# Design review: a minibinder against Pseudomonas immunity protein 26

The binder covered a surface of immunity protein 26, from a Pseudomonas polymorphic toxin system, formed by loops, neighbouring strands and the start of a helix. Nonpolar side chains lay there alongside charged residues and exposed backbone.

Target sequence: MSLKQVVNSGDYFIIPMSDGRQAICQAVWIGKNSSGQTFKRVFAFCVLSVGNGKNIPEEVSYLSFQEYDGPFKVIFTAVDKLFSGEWPVIGSGPIVDQKMVNLEFHMAGDLYVCGEFVKVLPGEKYKDYLEMAVAGYVLVDRYLKQH

Starting binder, 69 residues: MSDDDDKMTEEEKREIRREFARQMFYAIQEGDKEAIRDILAELEKLAPNSPFFKKLLDEMEDQAEVILN

The binder's second helix lay against target Phe39, Met107 and Met132, and its fourth against target Gly136 to Leu139. All structures and binding outcomes described here were computed, not measured.

## Step 1: D62P/E65I/I67L

The sequence containing D62P/E65I/I67L was predicted to bind far more loosely than the start, with no reliable pose. Binder Asp62 had hydrogen-bonded to the target backbone at Gly136, and binder Glu65 at Tyr137 and Val138. Proline and isoleucine side chains cannot make such bonds, which may explain the loss.

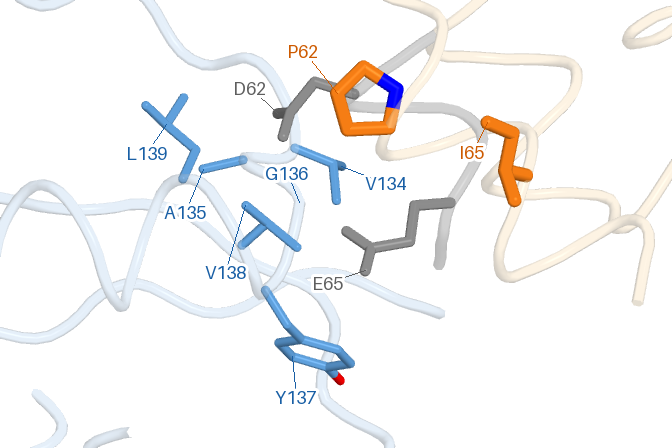
D62P and E65I near target Gly136 to Leu139, overlaid on the earlier pose, with old side chains gray, new ones orange and target residues blue. Throughout, dashed lines are the polar contacts of just the one model drawn; a bond that most other predictions lack is treated as absent in the text.

## Step 2: E65D/V66I/I67L

With E65D/V66I/I67L in place, predicted binding was much weaker, and the placement was uncertain. Binder Val66 had rested against target Ala78, Val134 and Tyr137, and binder Ile67 against target Arg41. These conservative mutations kept the chemistry, so reach and shape probably mattered: aspartate is shorter than glutamate, and isoleucine bulkier than valine.

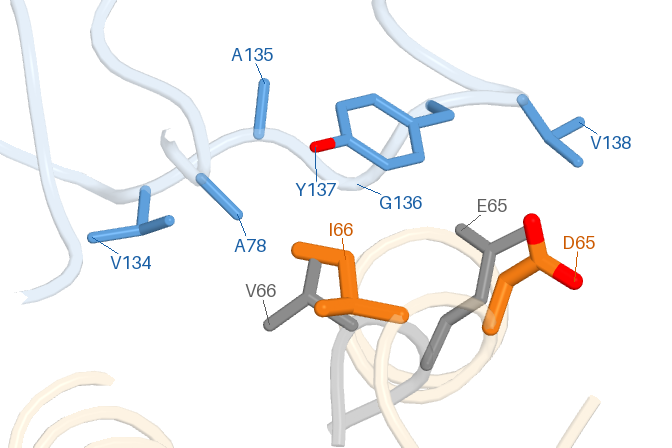
V66I and E65D beside target Ala78, Val134, Tyr137 and Val138.

## Step 3: R22H/D62Y/Q63Y

The modelled interface after R22H/D62Y/Q63Y was plausibly far less stable, and no convincing complex emerged. Binder Arg22 had formed a salt bridge with target Asp110, which the shorter, mostly neutral histidine would struggle to keep. Tyrosine also replaced the backbone-binding carboxylate of binder Asp62.

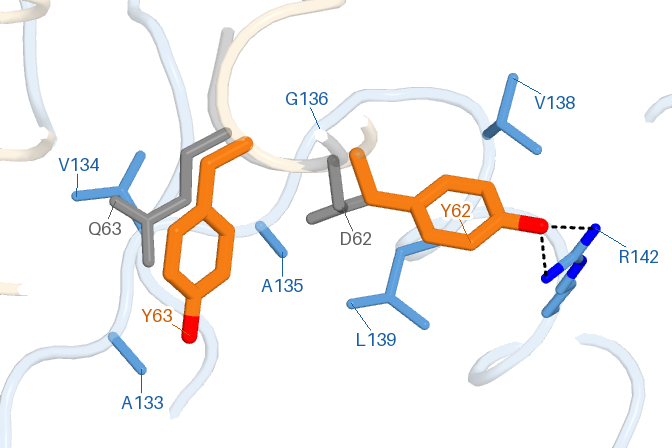
D62Y and Q63Y near target Val134, Gly136 and Leu139.

## Step 4: R14K/Q29R/E65T

As a variant of the start, R14K/Q29R/E65T was a much weaker predicted binder, without a dependable pose. Binder Gln29 had touched target Phe39 and hydrogen-bonded to the target's Lys40 backbone. Arginine there might be repelled by target Lys40 and Arg41, although the loss of binder Glu65 could also account for the result.

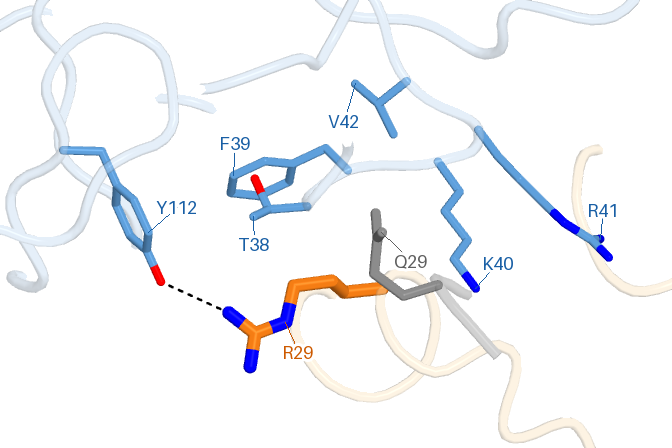
Q29R beside target Phe39, Lys40 and Arg41.

## Step 5: A21L/R22F/F25A

Against the start, the A21L/R22F/F25A variant lost heavily on computed affinity and could not be placed confidently. Binder Phe25 had nestled among target Phe39, Val42, Met107, Met132 and Val134. Alanine would presumably leave this hydrophobic patch unfilled, while R22F removed the partner of target Asp110.

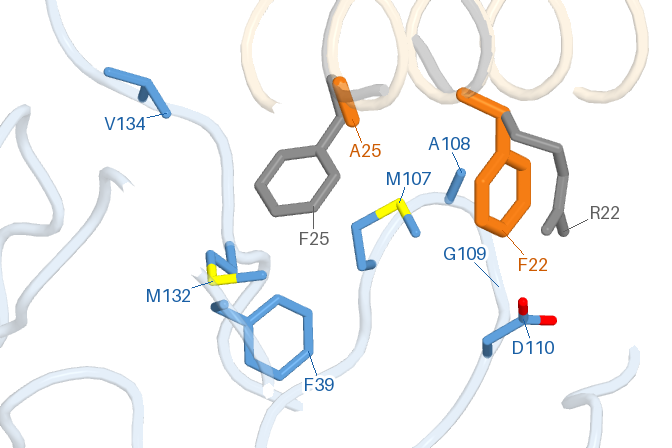
F25A and R22F near target Phe39, Met107 and Asp110, overlaid on the earlier pose.

## Step 6: R14M/Q63M/E65Y

The sequence containing R14M/Q63M/E65Y was predicted to bind far more loosely. Binder Tyr65 made no lasting contact, and the pose shifted: binder Asp62 took over the backbone bonds to target Tyr137 and Val138, and binder Met63 met target Val134. Binder Phe25, Tyr26 and Ile28 lost contact with target Val42, Met107 and Val134 respectively, suggesting that the shift disturbed the second helix's fit.

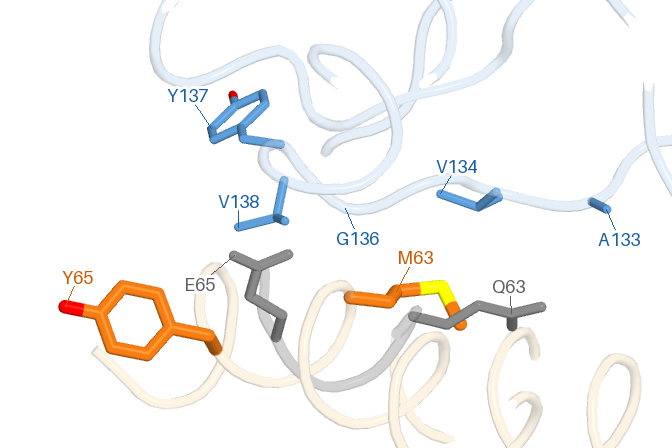
Q63M and E65Y near target Val134, Tyr137 and Val138.

## Step 7: D6K/E30D

With D6K/E30D in place, predicted binding was stronger than for the start, and this became the best design so far. Binder position 6 had no steady target contact before or after, and binder Asp30 did not keep the salt bridge from Glu30 to target Lys40. The contacts did not explain the gain.

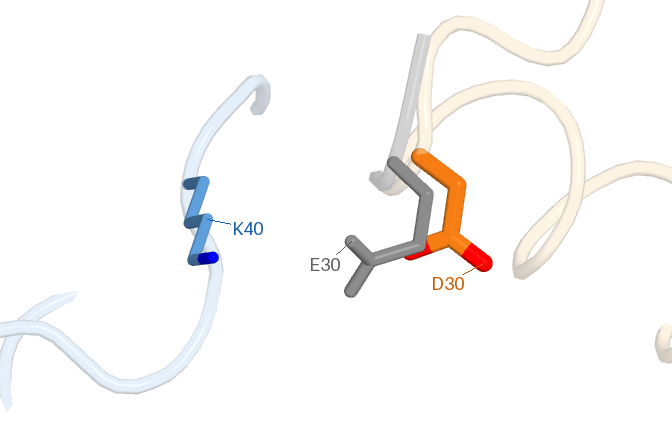
E30D beside target Lys40.

## Step 8: R17N/Q63H/E65P

The modelled interface after R17N/Q63H/E65P was plausibly much less stable than in the best design so far, and its geometry was unresolved. Binder Arg17 had paired with target Glu131. Besides removing that charge, the mutations replaced binder Glu65 with proline, which cannot supply the same hydrogen bonds and may have distorted the fourth helix.

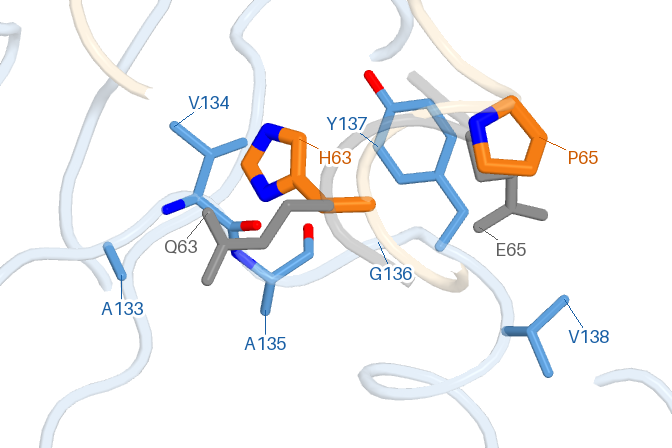
Q63H and E65P near target Val134, Tyr137 and Val138, overlaid on the earlier pose.

## Step 9: E15K/R17V/Q29M

As a variant of the best design so far, E15K/R17V/Q29M was a stronger predicted binder and was carried forward. Binder Gln29 had hydrogen-bonded to the target backbone at Lys40 and Arg41; Met29 instead lay against target Phe39, Arg41 and Val42. Binder Phe25 exchanged target Val42 for Thr38.

A flexible nonpolar side chain plausibly suited this edge of the hydrophobic patch, though the mutations were not separated. Binder Lys15 and Val17 made no steady contact, so the gain came despite losing the salt bridge to target Glu131.

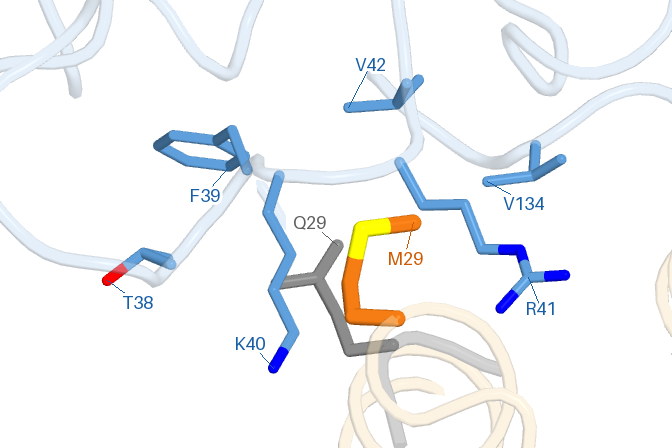
Q29M among target Phe39, Arg41 and Val42.

## Step 10: M29Q/E42I

Against the new best design so far, the M29Q/E42I variant lost heavily on predicted affinity. Binder Gln29 touched target Phe39 and bonded to the target's Lys40 backbone, but lacked methionine's packing against target Arg41 and Val42. Binder Phe25 left target Thr38, and a salt bridge that binder Asp30 had by then formed with target Lys40 disappeared. Binder position 42 stayed off the interface, though an indirect effect remained possible.

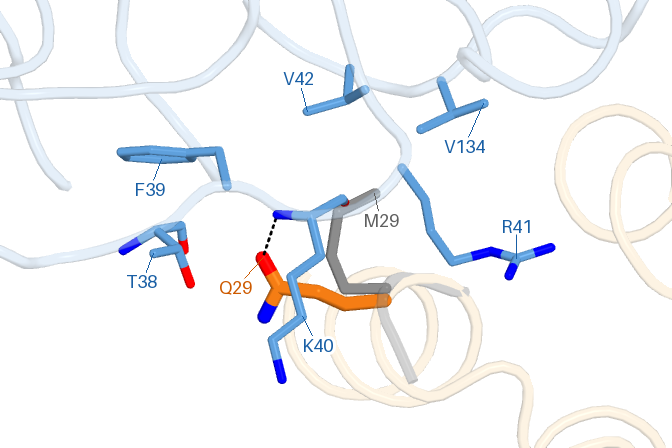
M29Q near target Phe39, Lys40 and Val42.

## Step 11: R22K/G31L/Q63S

The sequence containing R22K/G31L/Q63S was predicted to bind much more loosely, with no trustworthy pose. Lysine kept binder Arg22's charge but perhaps not its fit against target Ala108 and Asp110. Binder Gly31 had only grazed target Arg41, yet it sat in a loop, where leucine might strain the turn.

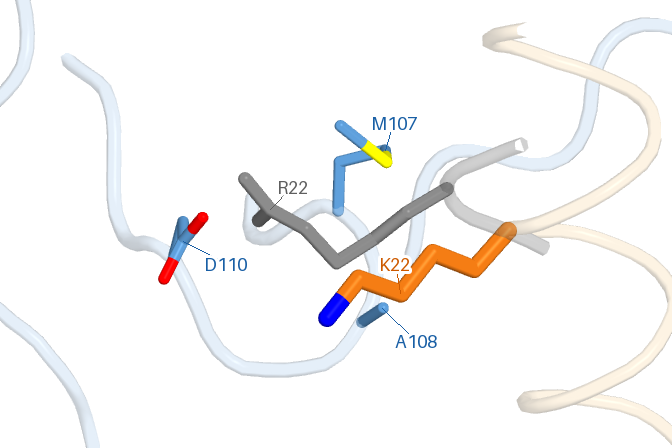
R22K beside target Ala108 and Asp110.

## Step 12: M29Q/D38F/A64G

With M29Q/D38F/A64G in place, computed binding was far weaker. Binder Gln29 bonded to the target backbone at Lys40 and Arg41 but did not reach target Val42. Neither of the other positions held a steady contact, yet binder Glu65 lost its hold on target Val138, possibly because the adjacent glycine loosened the helix.

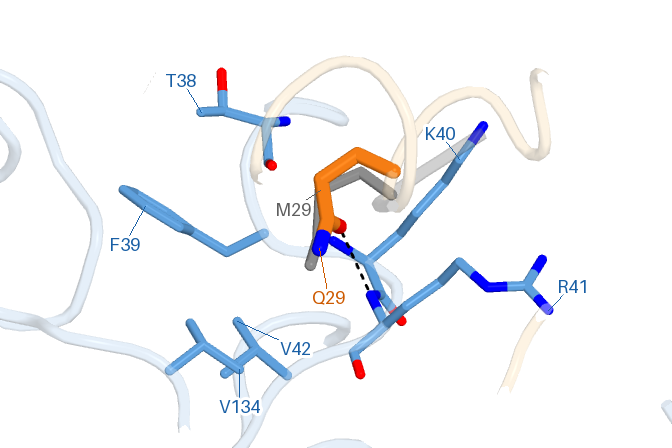
M29Q beside target Phe39, Lys40 and Arg41.

## Step 13: F25I/M29H/D62A

The modelled interface after F25I/M29H/D62A was plausibly far less stable, and no clear arrangement was found. Isoleucine probably covered less of the target's hydrophobic patch than binder Phe25 had. Histidine was more polar than binder Met29, and alanine could not make binder Asp62's bond to target Gly136.

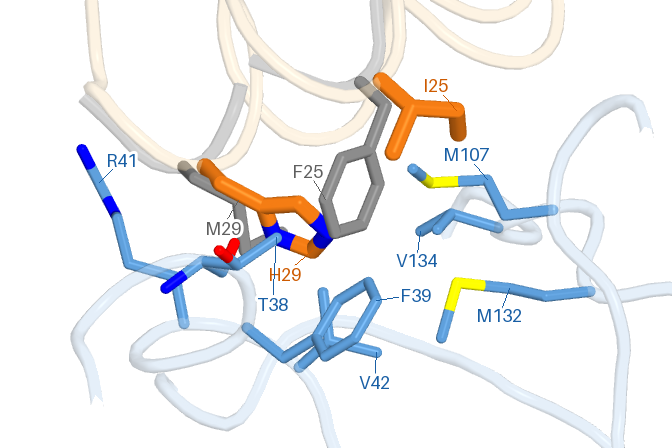
M29H and F25I near target Phe39, Val42 and Met107.

## Step 14: F25V/Y26S/V66M

As a variant of the best design so far, F25V/Y26S/V66M was a much weaker predicted binder with an uncertain pose. Binder Phe25 and Tyr26 had both touched target Met107, and shrinking them likely sacrificed packing. Methionine may also have crowded the space that binder Val66 occupied by target Ala78 and Tyr137.

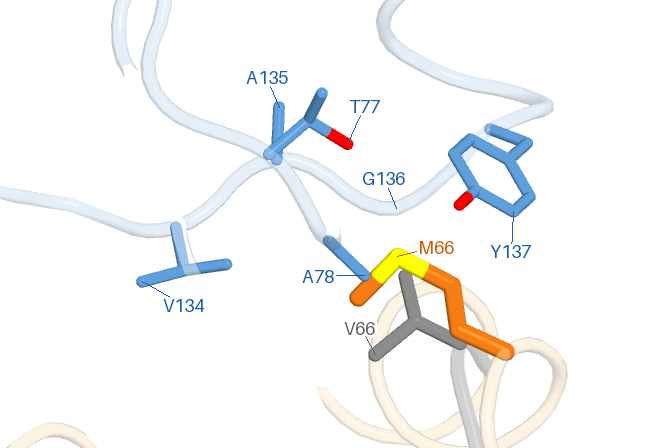
V66M near target Ala78, Val134 and Tyr137.

## Step 15: R18T/D62P/E65K

Against the best design so far, the R18T/D62P/E65K variant lost by a wide margin on predicted affinity and lacked a credible pose. Binder Arg18 had leaned on target Ala108. Both of the binder's backbone-binding carboxylates were also gone, and lysine would be expected to suit the partially positive start of a target helix poorly.

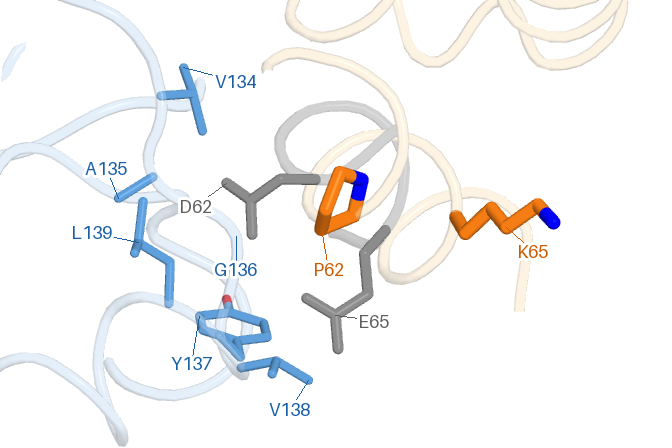
D62P and E65K near target Gly136 to Leu139, overlaid on the earlier pose.

## Step 16: Y26R/Q63D/E65I

The sequence containing Y26R/Q63D/E65I was predicted to bind far more loosely and could not be positioned reliably. Arginine replaced the ring that had rested on target Met107. Binder position 63 had merely brushed the target, and an aspartate there apparently could not make up for the loss of binder Glu65 and Tyr26.

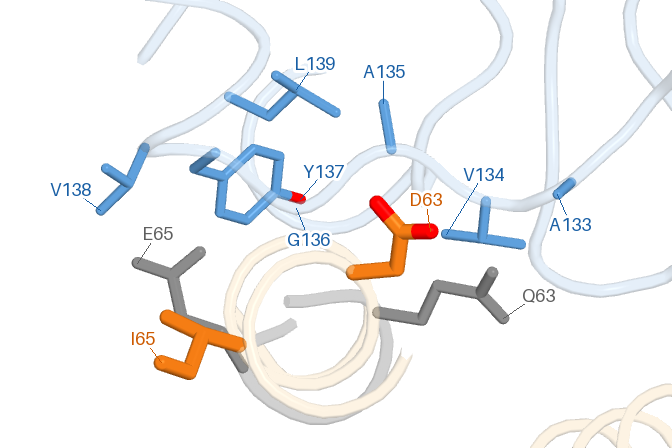
Q63D and E65I near target Val134, Tyr137 and Val138, overlaid on the earlier pose.

## Step 17: V17R/M29Q

With V17R/M29Q in place, predicted binding was weaker than for the best design so far. Binder Arg17 did not recover its salt bridge. Binder Gln29 engaged target Lys40 in place of methionine's contacts, and binder Phe25 returned from target Thr38 to Val42. This supported a role for binder Met29 without isolating it from Val17.

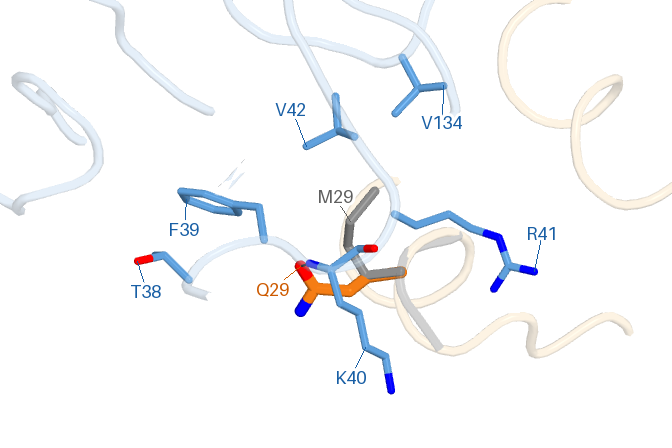
M29Q near target Phe39, Lys40 and Val42.

## The final design and what the target wants

The best design overall came from step 9 and carried D6K/E15K/R17V/Q29M/E30D. It was predicted to bind far better than the start, with a confidently modelled interface.

Final binder: MSDDDKKMTEEEKRKIVREFARQMFYAIMDGDKEAIRDILAELEKLAPNSPFFKKLLDEMEDQAEVILN

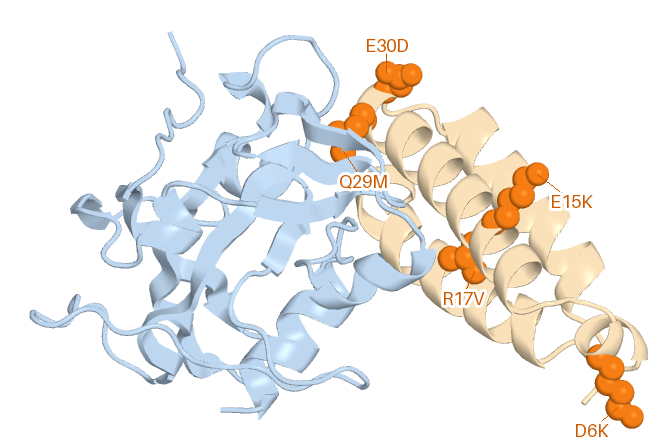
The final complex, with the target pale blue, the binder pale orange and side chains that differ from the start as orange spheres.

On the binder's second helix, the predictions favored an aromatic Phe25 over the target's hydrophobic patch, with Tyr26 on target Met107 and Ile28 on target Val134. They favored nonpolar Met29 against target Phe39, Arg41 and Val42, and Arg22 opposite target Asp110. Salt bridges to target Glu131 and Lys40 appeared dispensable.

On the fourth helix, they favored binder Asp62 and Glu65 facing the target backbone from Gly136 to Val138, with compact Val66 beside target Ala78. Every variant that replaced one of these three, replaced binder Arg22 or shrank binder Phe25 fared far worse in the predictions, even with conservative substitutions. Those mutations always came with others, so individual blame remained an inference, but the predictions argued against such changes and against proline or glycine within this helix.